# A nanobody against the ribosomal processing protease Prp

A surface that mixes carboxylates, exposed backbone and hydrocarbon poses a chemical problem: a binder must cover the nonpolar groups without stranding the polar ones away from water. Such a site, built from helix, loop and strand, lay on the ribosomal processing cysteine protease Prp of a Clostridiaceae bacterium.

Target sequence: MITVKVKRRSDGFPYALSCTGHAGYAEAGADIICAAVTALATTTLSALTDIIAVEVDYHLADGDIRCEVQQTEGLSAKQREGIVLLFDTFELGCEQLARSYNNEYIKVMRAR

Starting nanobody sequence: EVQLVESGGGLVQAGGSLRLSCVASGIKVRSVTLAWYRQPPGNERDWVATILLFGTEYADSVKGRFTVSRDNAKNTLYLQMNSLEPEDTATYYCWDKTKNIWGQGTLVTVSS

Co-folded model of the target and the binder:
């Protein structure tokens, strides 16, 4: 089971994601669900640094992916909109993937 | 506050090599998009290379001769310059895309 979380401020602004665990769909190196989640997460991370141009702390390890926007003060309106779009798209992608496999392999956690 | 300090410039004969350093403070070099630019005497600043999260990009004029890299432990961006030509004579700057901050530059002079 992969657990997916998007962290949001009290105003709803997304600033971090985590993907932990393994899908258990197939063996490591052949698990298409793990590969799909990794692609979504690393693309989001790259877009934050390379496209939006914000500072991002991250950890990339087997079964443990984390990404956090370092500083959310002083962002331009364009940067804020881009960050929201990227994290919302990431969460949407993970939810679609979870449903495609009958919610057996991916759990998208809602923040309270 | 972000600061970038270039060093390693100097006089070198055509065909020689130099490694430039850009020491960063106030940001982590692994967490942002950084680039090298150069300004030939009497000319505009030209893009040289960019280090992305999962890749590198180079101007056509330097491909195969220059290599950009980073050392996260030293918080330093490098430009390895090989097969130097007189046309590479310039002041070299590193640039932080996140904050639009430039270093002070380091002069490279390539003699024929």
């Amino acid at each position: 089971m992969i657990t997916v979380k998007v962290k949001r401020r009290s105003d709803g602004f997304p600033y971090a994601l985590s993907c932990t665990g393994h899908a258990g769909y197939a063996e490591a190196g052949a698990d298409i669900i793990c590969a799909a989640v990794t692609a979504l997460a690393t693309t989001t991370l790259s877009a934050l640094t390379d496209i939006i141009a914000v500072e991002v702390d991250y950890h990339l390890a087997d079964g443990d992916i984390r990404c956090e926007v370092q500083q959310t003060e002083g962002l331009s309106a364009k940067q804020r909109e881009g960050i929201v779009l990227l994290f919302d798209t990431f969460e949407l992608g993970c939810e679609q993937l979870a449903r495609s496999y009958n919610n057996e392999y991916i759990k998208v956690m809602r923040a309270r | 506050e972000v600061q970038l300090v270039e060093s390693g410039g100097g006089l070198v004969q055509a065909g020689g090599s130099l490694r430039l350093s850009c020491v960063a403070s106030g940001i982590k070099v692994r967490s942002v998009t950084l680039a090298w630019y150069r300004q030939p005497p009497g000319n505009e600043r030209d893009w040289v290379a960019t280090i992305l999260l999962f890749g590198t990009e180079y101007a056509d004029s330097v491909k195969g001769r220059f290599t950009v890299s980073r050392d996260n432990a030293k918080n330093t961006l490098y430009l390895q310059m090989n097969s130097l030509e007189p046309e590479d004579t310039a002041t070299y700057y590193c640039w932080d895309k996140t904050k639009n901050i430039w270093g002070q530059g380091t002069l490279v002079t390539v003699s024929s």

Every structure and binding effect described here was predicted by computation, not measured. Residues are numbered sequentially along each chain, not by an antibody convention.

The nanobody began with its CDR1 loop along target residues Glu55 to Tyr58, CDR2 against the helical stretch from Thr42 to Asp50, and CDR3 beside the loop containing Ala53. Each variant was made from the best design so far, called the reference, and compared with it.

## First contacts of the three loops

By the model's reckoning, the CDR1 variant Ser31Gly bound about as well as the reference. Serine had rested against target Glu55 and formed two hydrogen bonds to the backbone of target Val56, one from its hydroxyl and one from its main chain. Glycine kept only the latter, suggesting that the side chain contributed little. Serine was retained.

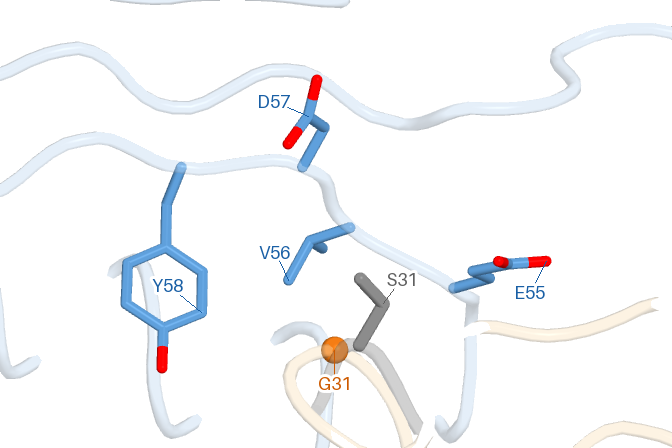
Ser31Gly near target Glu55 to Tyr58, with the old side chain in gray, the new in orange and target residues in blue. Here and below, any dashes link polar atoms that lie close in one sampled model; the description keeps to bonds found in a majority of the models.

The predicted outcome of Leu53Lys + Lys99Tyr was a large loss of binding. In CDR2, Leu53 had lain against target Leu45 and Tyr58, with its backbone hydrogen-bonded to target Asp50. In CDR3, Lys99 had only grazed target Gln71. The variant found no reliable docking arrangement, and this result alone could not separate the two changes.

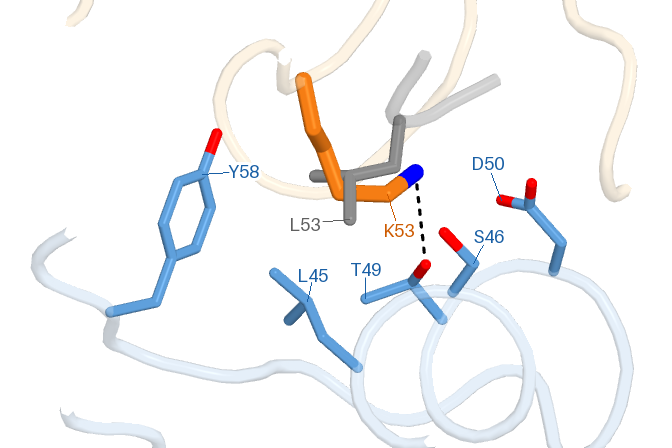
Leu53Lys among target Leu45, Ser46, Thr49, Asp50 and Tyr58.

Judged against the reference, Leu53Lys alone conferred greatly diminished predicted binding. Again the complex was uncertain, so this change was sufficient for the loss. An ammonium group is costly to remove from water, and the nonpolar surface of target Leu45 and Tyr58 probably offered little compensation.

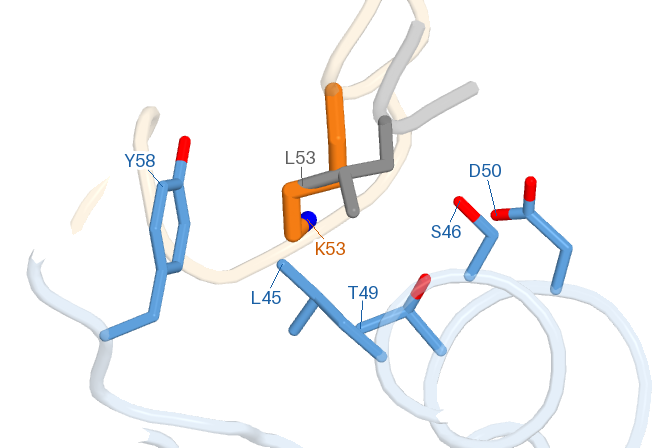
The single change Leu53Lys beside target Leu45, Asp50 and Tyr58.

Lys97Tyr, in CDR3, was computed to bind far more weakly than the reference. Lysine had lain along target Ala53 and hydrogen-bonded to the backbone of target Asp50. No dependable pose emerged with tyrosine, whose rigid ring presumably could not mimic a flexible chain with a charged tip.

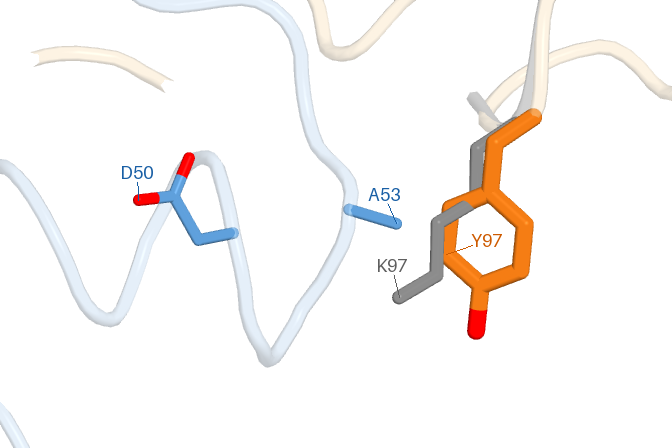
Lys97Tyr beside target Asp50 and Ala53.

## CDR1 and its neighbors at the target strand

In this model, Ser31Tyr appeared to leave the nanobody much worse at binding, with no settled position on the target. Since glycine had been tolerated, the missing serine hydroxyl was an unlikely cause. More plausibly, the ring was too bulky for a place where the binder's backbone paired with that of target Val56.

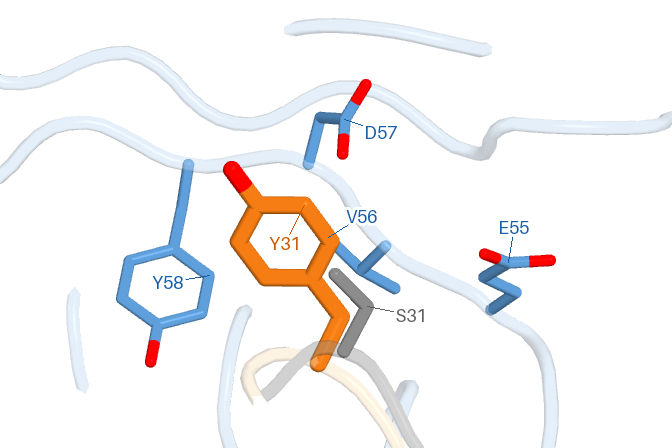
Ser31Tyr, laid onto the earlier design's pose, near target Glu55 to Tyr58.

The model rated Arg30Leu a far weaker binder than the reference. Arginine had lain against target Tyr58 and hydrogen-bonded to it through both main chain and side chain. Leucine has no side-chain donor, which may have contributed, but the variant could not be placed securely enough to tell which contacts survived.

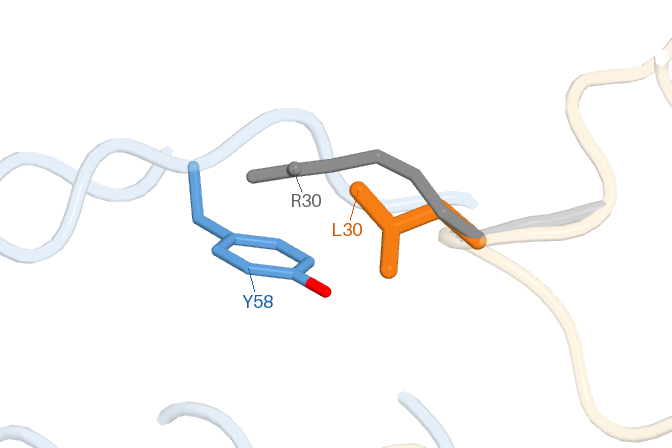
Arg30Leu, laid onto the earlier design's pose, beside target Tyr58.

For Lys28Arg + Lys97Ser, the computed outcome was a large loss, with no trustworthy complex. Lys28 in CDR1 had merely brushed target Glu55 and Asp57, whereas Lys97 had bonded to the backbone of target Asp50. Serine might have been too short to reach it, but neither change was examined alone.

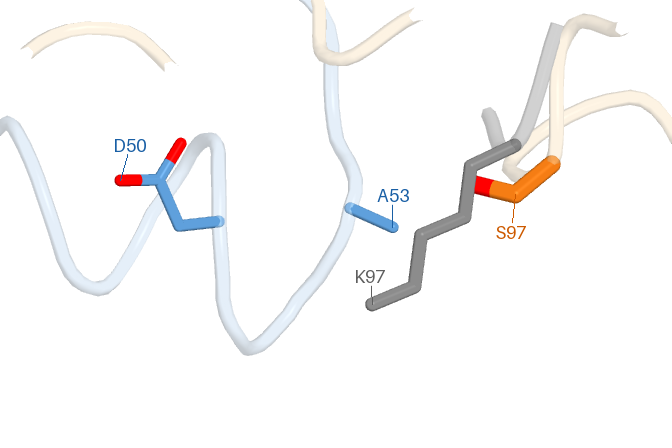
Lys97Ser, laid onto the earlier design's pose, near target Asp50 and Ala53.

Relative to the reference, Arg30Leu + Ser31Met greatly diminished predicted binding. The pair removed the side chains that had hydrogen-bonded to the backbone of target Tyr58 and Val56, and docking was again unresolved. Arg30Leu had done as much by itself, so the effect of methionine remained unknown.

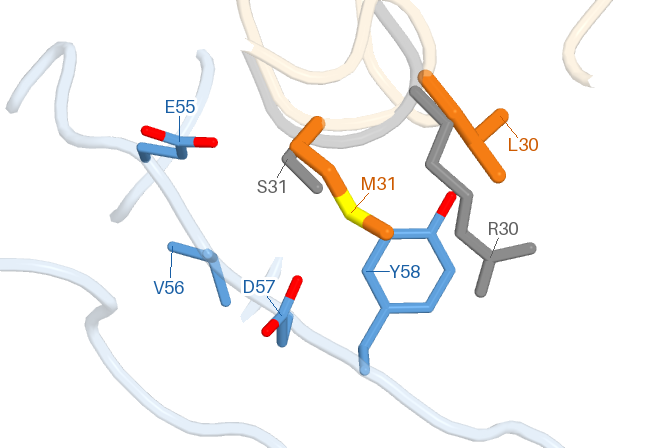
Arg30Leu + Ser31Met, laid onto the earlier design's pose, along target Glu55 to Tyr58.

Val32Lys was predicted to be far weaker than the reference. Valine had rested against target Glu55, so lysine might have supplied a complementary charge, yet no credible pose resulted. The single old contact did not explain this; the compact valine may have helped shape CDR1.

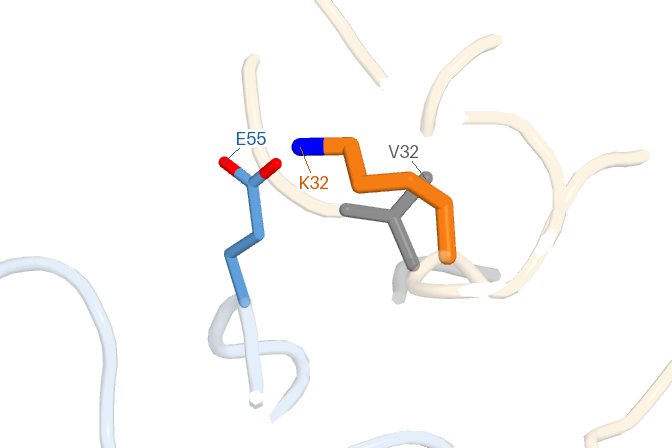
Val32Lys beside target Glu55.

## CDR2 and the acidic side chains

In this model, Leu52Lys appeared to leave the nanobody better at binding, and it became the reference. Both leucine and lysine lay against target Asp50, while the backbone hydrogen bond from binder Leu53 to that aspartate disappeared. No salt bridge was evident, but a positive charge near the carboxylate plausibly suited it better than hydrocarbon.

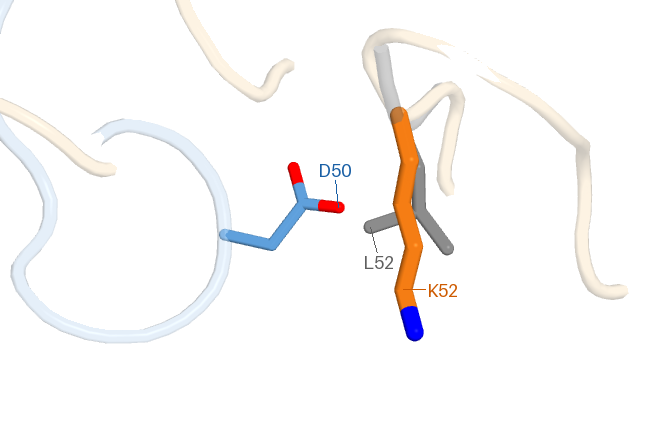
Leu52Lys beside target Asp50.

By the model's reckoning, Ser31Met bound far more weakly than this new reference. Methionine kept serine's contacts with target Glu55 and Val56, including the main-chain hydrogen bond, and also reached target Asp57 and Gln70. It lost the hydroxyl bond, but so had glycine. As with tyrosine, excess bulk was the likelier fault, despite the wider contact.

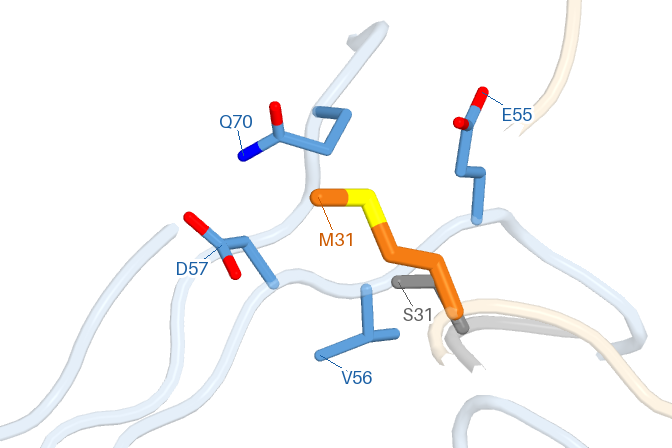
Ser31Met among target Glu55, Val56, Asp57 and Gln70.

The predicted outcome of Leu53Ile was an improvement, and it joined Leu52Lys in the reference. Isoleucine preserved the contacts with target Leu45 and Tyr58 and added one with target Thr49. Branching closer to the backbone apparently fitted this patch better while keeping the nonpolar character that lysine had lacked.

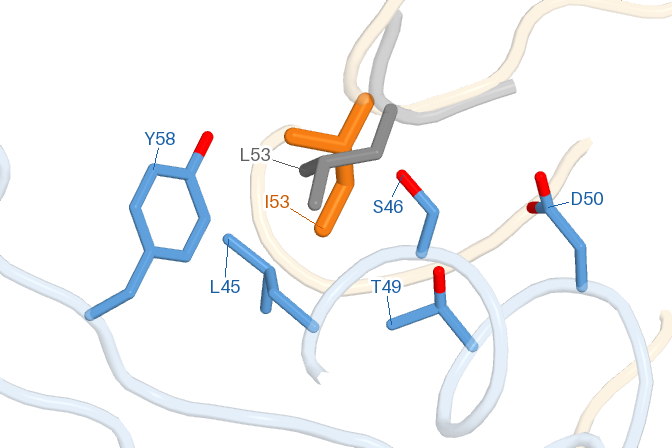
Leu53Ile among target Leu45, Ser46, Thr49, Asp50 and Tyr58.

Judged against the reference, Phe54Tyr conferred diminished binding in the model. Phenylalanine had touched target Thr42, Leu45 and Leu60; tyrosine lost Leu45. Binder Lys52 and Lys97 both gained salt bridges to target Asp50, yet these did not compensate. The added hydroxyl may have unseated the ring from a largely nonpolar surface.

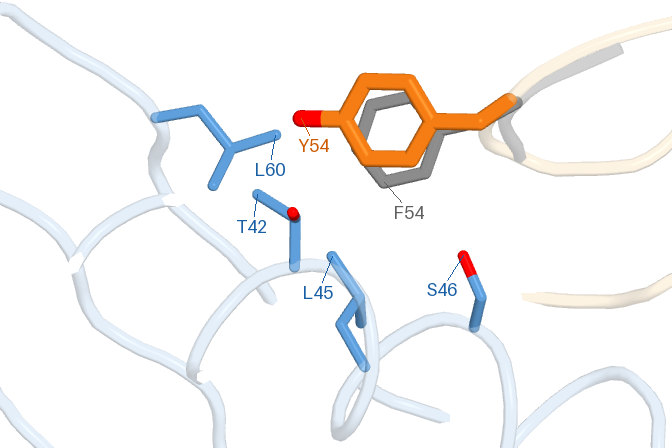
Phe54Tyr among target Thr42, Leu45, Ser46 and Leu60.

## The strand and its adjoining loop

Ile27Thr, in CDR1, was computed to be weaker than the reference. Threonine exchanged isoleucine's packing against target Glu55 for a hydrogen bond. Binder Thr98 also came to touch that glutamate, but binder Lys28 lost its backbone hydrogen bond to it. The new polar contact thus seemed to come at the expense of an existing one.

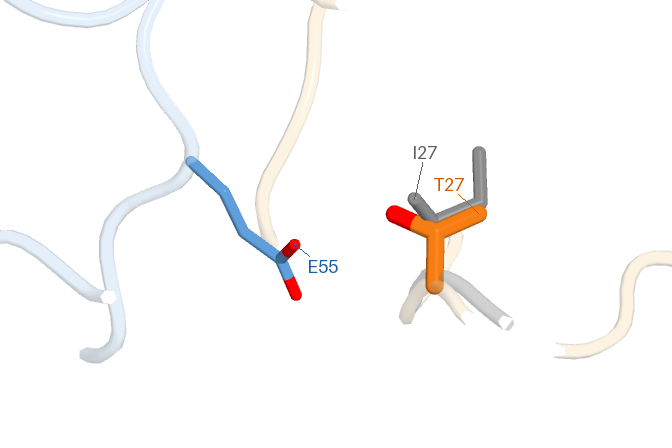
Ile27Thr beside target Glu55.

In this model, Arg30Trp appeared to leave the nanobody much worse at binding. Tryptophan still lay against target Tyr58 and kept the main-chain hydrogen bond, but arginine's side-chain bond to the Tyr58 backbone was gone. Aromatic contact was apparently no substitute, and the large ring may have fitted poorly.

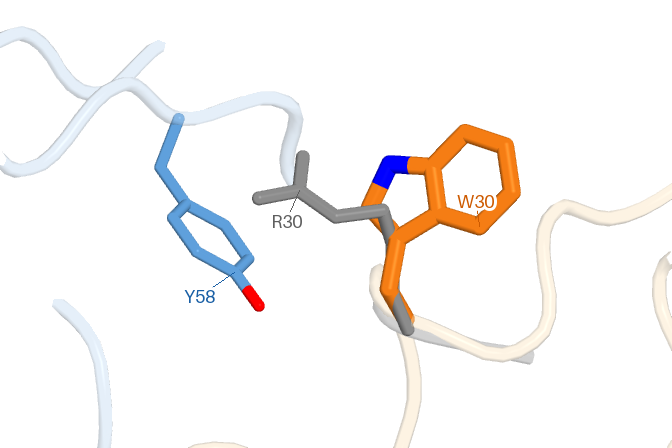
Arg30Trp beside target Tyr58.

The model rated Arg30Ile a weaker binder than the reference. Only the main-chain hydrogen bond to target Tyr58 remained, as the short, nonpolar side chain neither covered that residue nor bonded to it. The contacts did not explain why the loss was milder than with tryptophan.

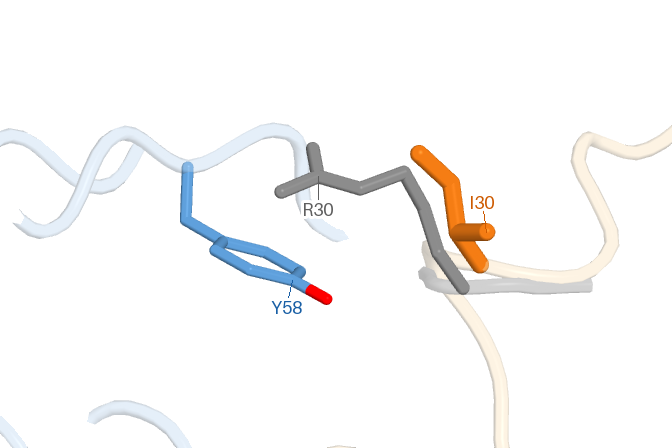
Arg30Ile beside target Tyr58.

For Arg30Asn, the predicted outcome was also a loss. Asparagine can donate hydrogen bonds, yet like isoleucine it kept only the main-chain link to target Tyr58. Together, the substitutions at this position suggested a need for arginine's combination of reach and a hydrogen-bonding tip.

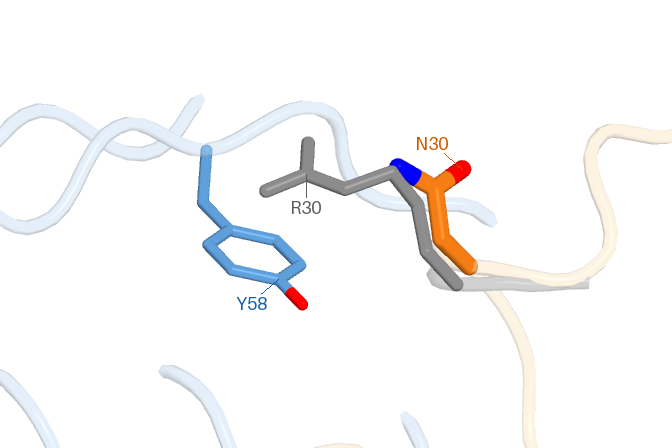
Arg30Asn beside target Tyr58.

Compared with the reference, Leu34Met + Thr98Ser conferred improved predicted binding, and both changes were kept. Position 34 in CDR1 made no persistent target contact with either side chain, and position 98 in CDR3 touched target Val54 before and after. These contacts did not explain the gain, which could not be assigned to either change.

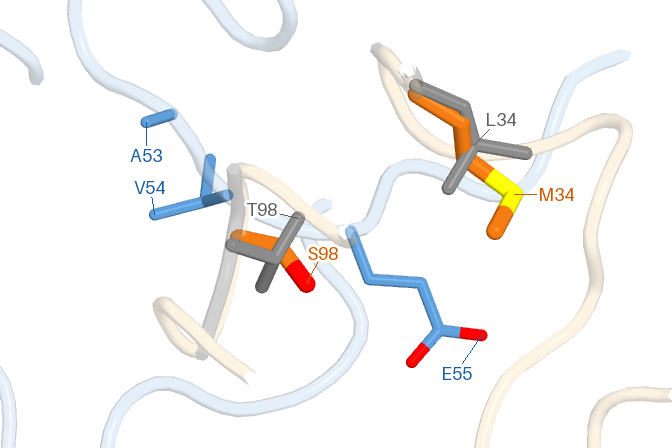
Leu34Met + Thr98Ser, with target Ala53, Val54 and Glu55.

## The assembled interface

The best design overall carried Leu34Met + Leu52Lys + Leu53Ile + Thr98Ser and was predicted to bind far better than the starting nanobody.

Final sequence: EVQLVESGGGLVQAGGSLRLSCVASGIKVRSVTMAWYRQPPGNERDWVATIKIFGTEYADSVKGRFTVSRDNAKNTLYLQMNSLEPEDTATYYCWDKSKNIWGQGTLVTVSS

In its confidently modelled interface, binder Arg30 also formed a salt bridge with target Asp57, and binder Lys99 hydrogen-bonded to target Gln71. Binder Thr33, never varied, kept its hydrogen bonds to target Asp50 and the backbone of target Thr49.

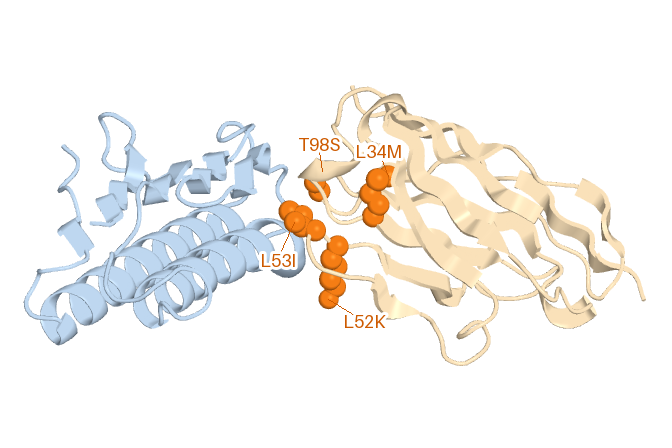
The final complex, with the target in pale blue, the binder in pale orange and side chains that differ from the start as orange spheres.

## What the target asked of a binder

Along the target strand, the predictions favored arginine at binder position 30 to engage Tyr58, and a small residue at 31, where the backbone paired with Val56. Beside target Glu55, they preferred the nonpolar binder residues Ile27 and Val32. Over the patch formed by target Thr42, Leu45, Thr49, Tyr58 and Leu60, they favored isoleucine at binder position 53 and phenylalanine at 54, while target Asp50 was best flanked by lysines at 52 and 97. Binder Met34 and Ser98 were supported only as a pair.

The predictions disfavored bulk at binder position 31, lysine at 32 or 53, a hydroxyl at 27 or 54, tyrosine at 97, and every replacement tried for Arg30. Placement mattered greatly: lysine improved modelled binding beside the target's aspartate, yet sharply reduced it one binder residue away, over the nonpolar patch.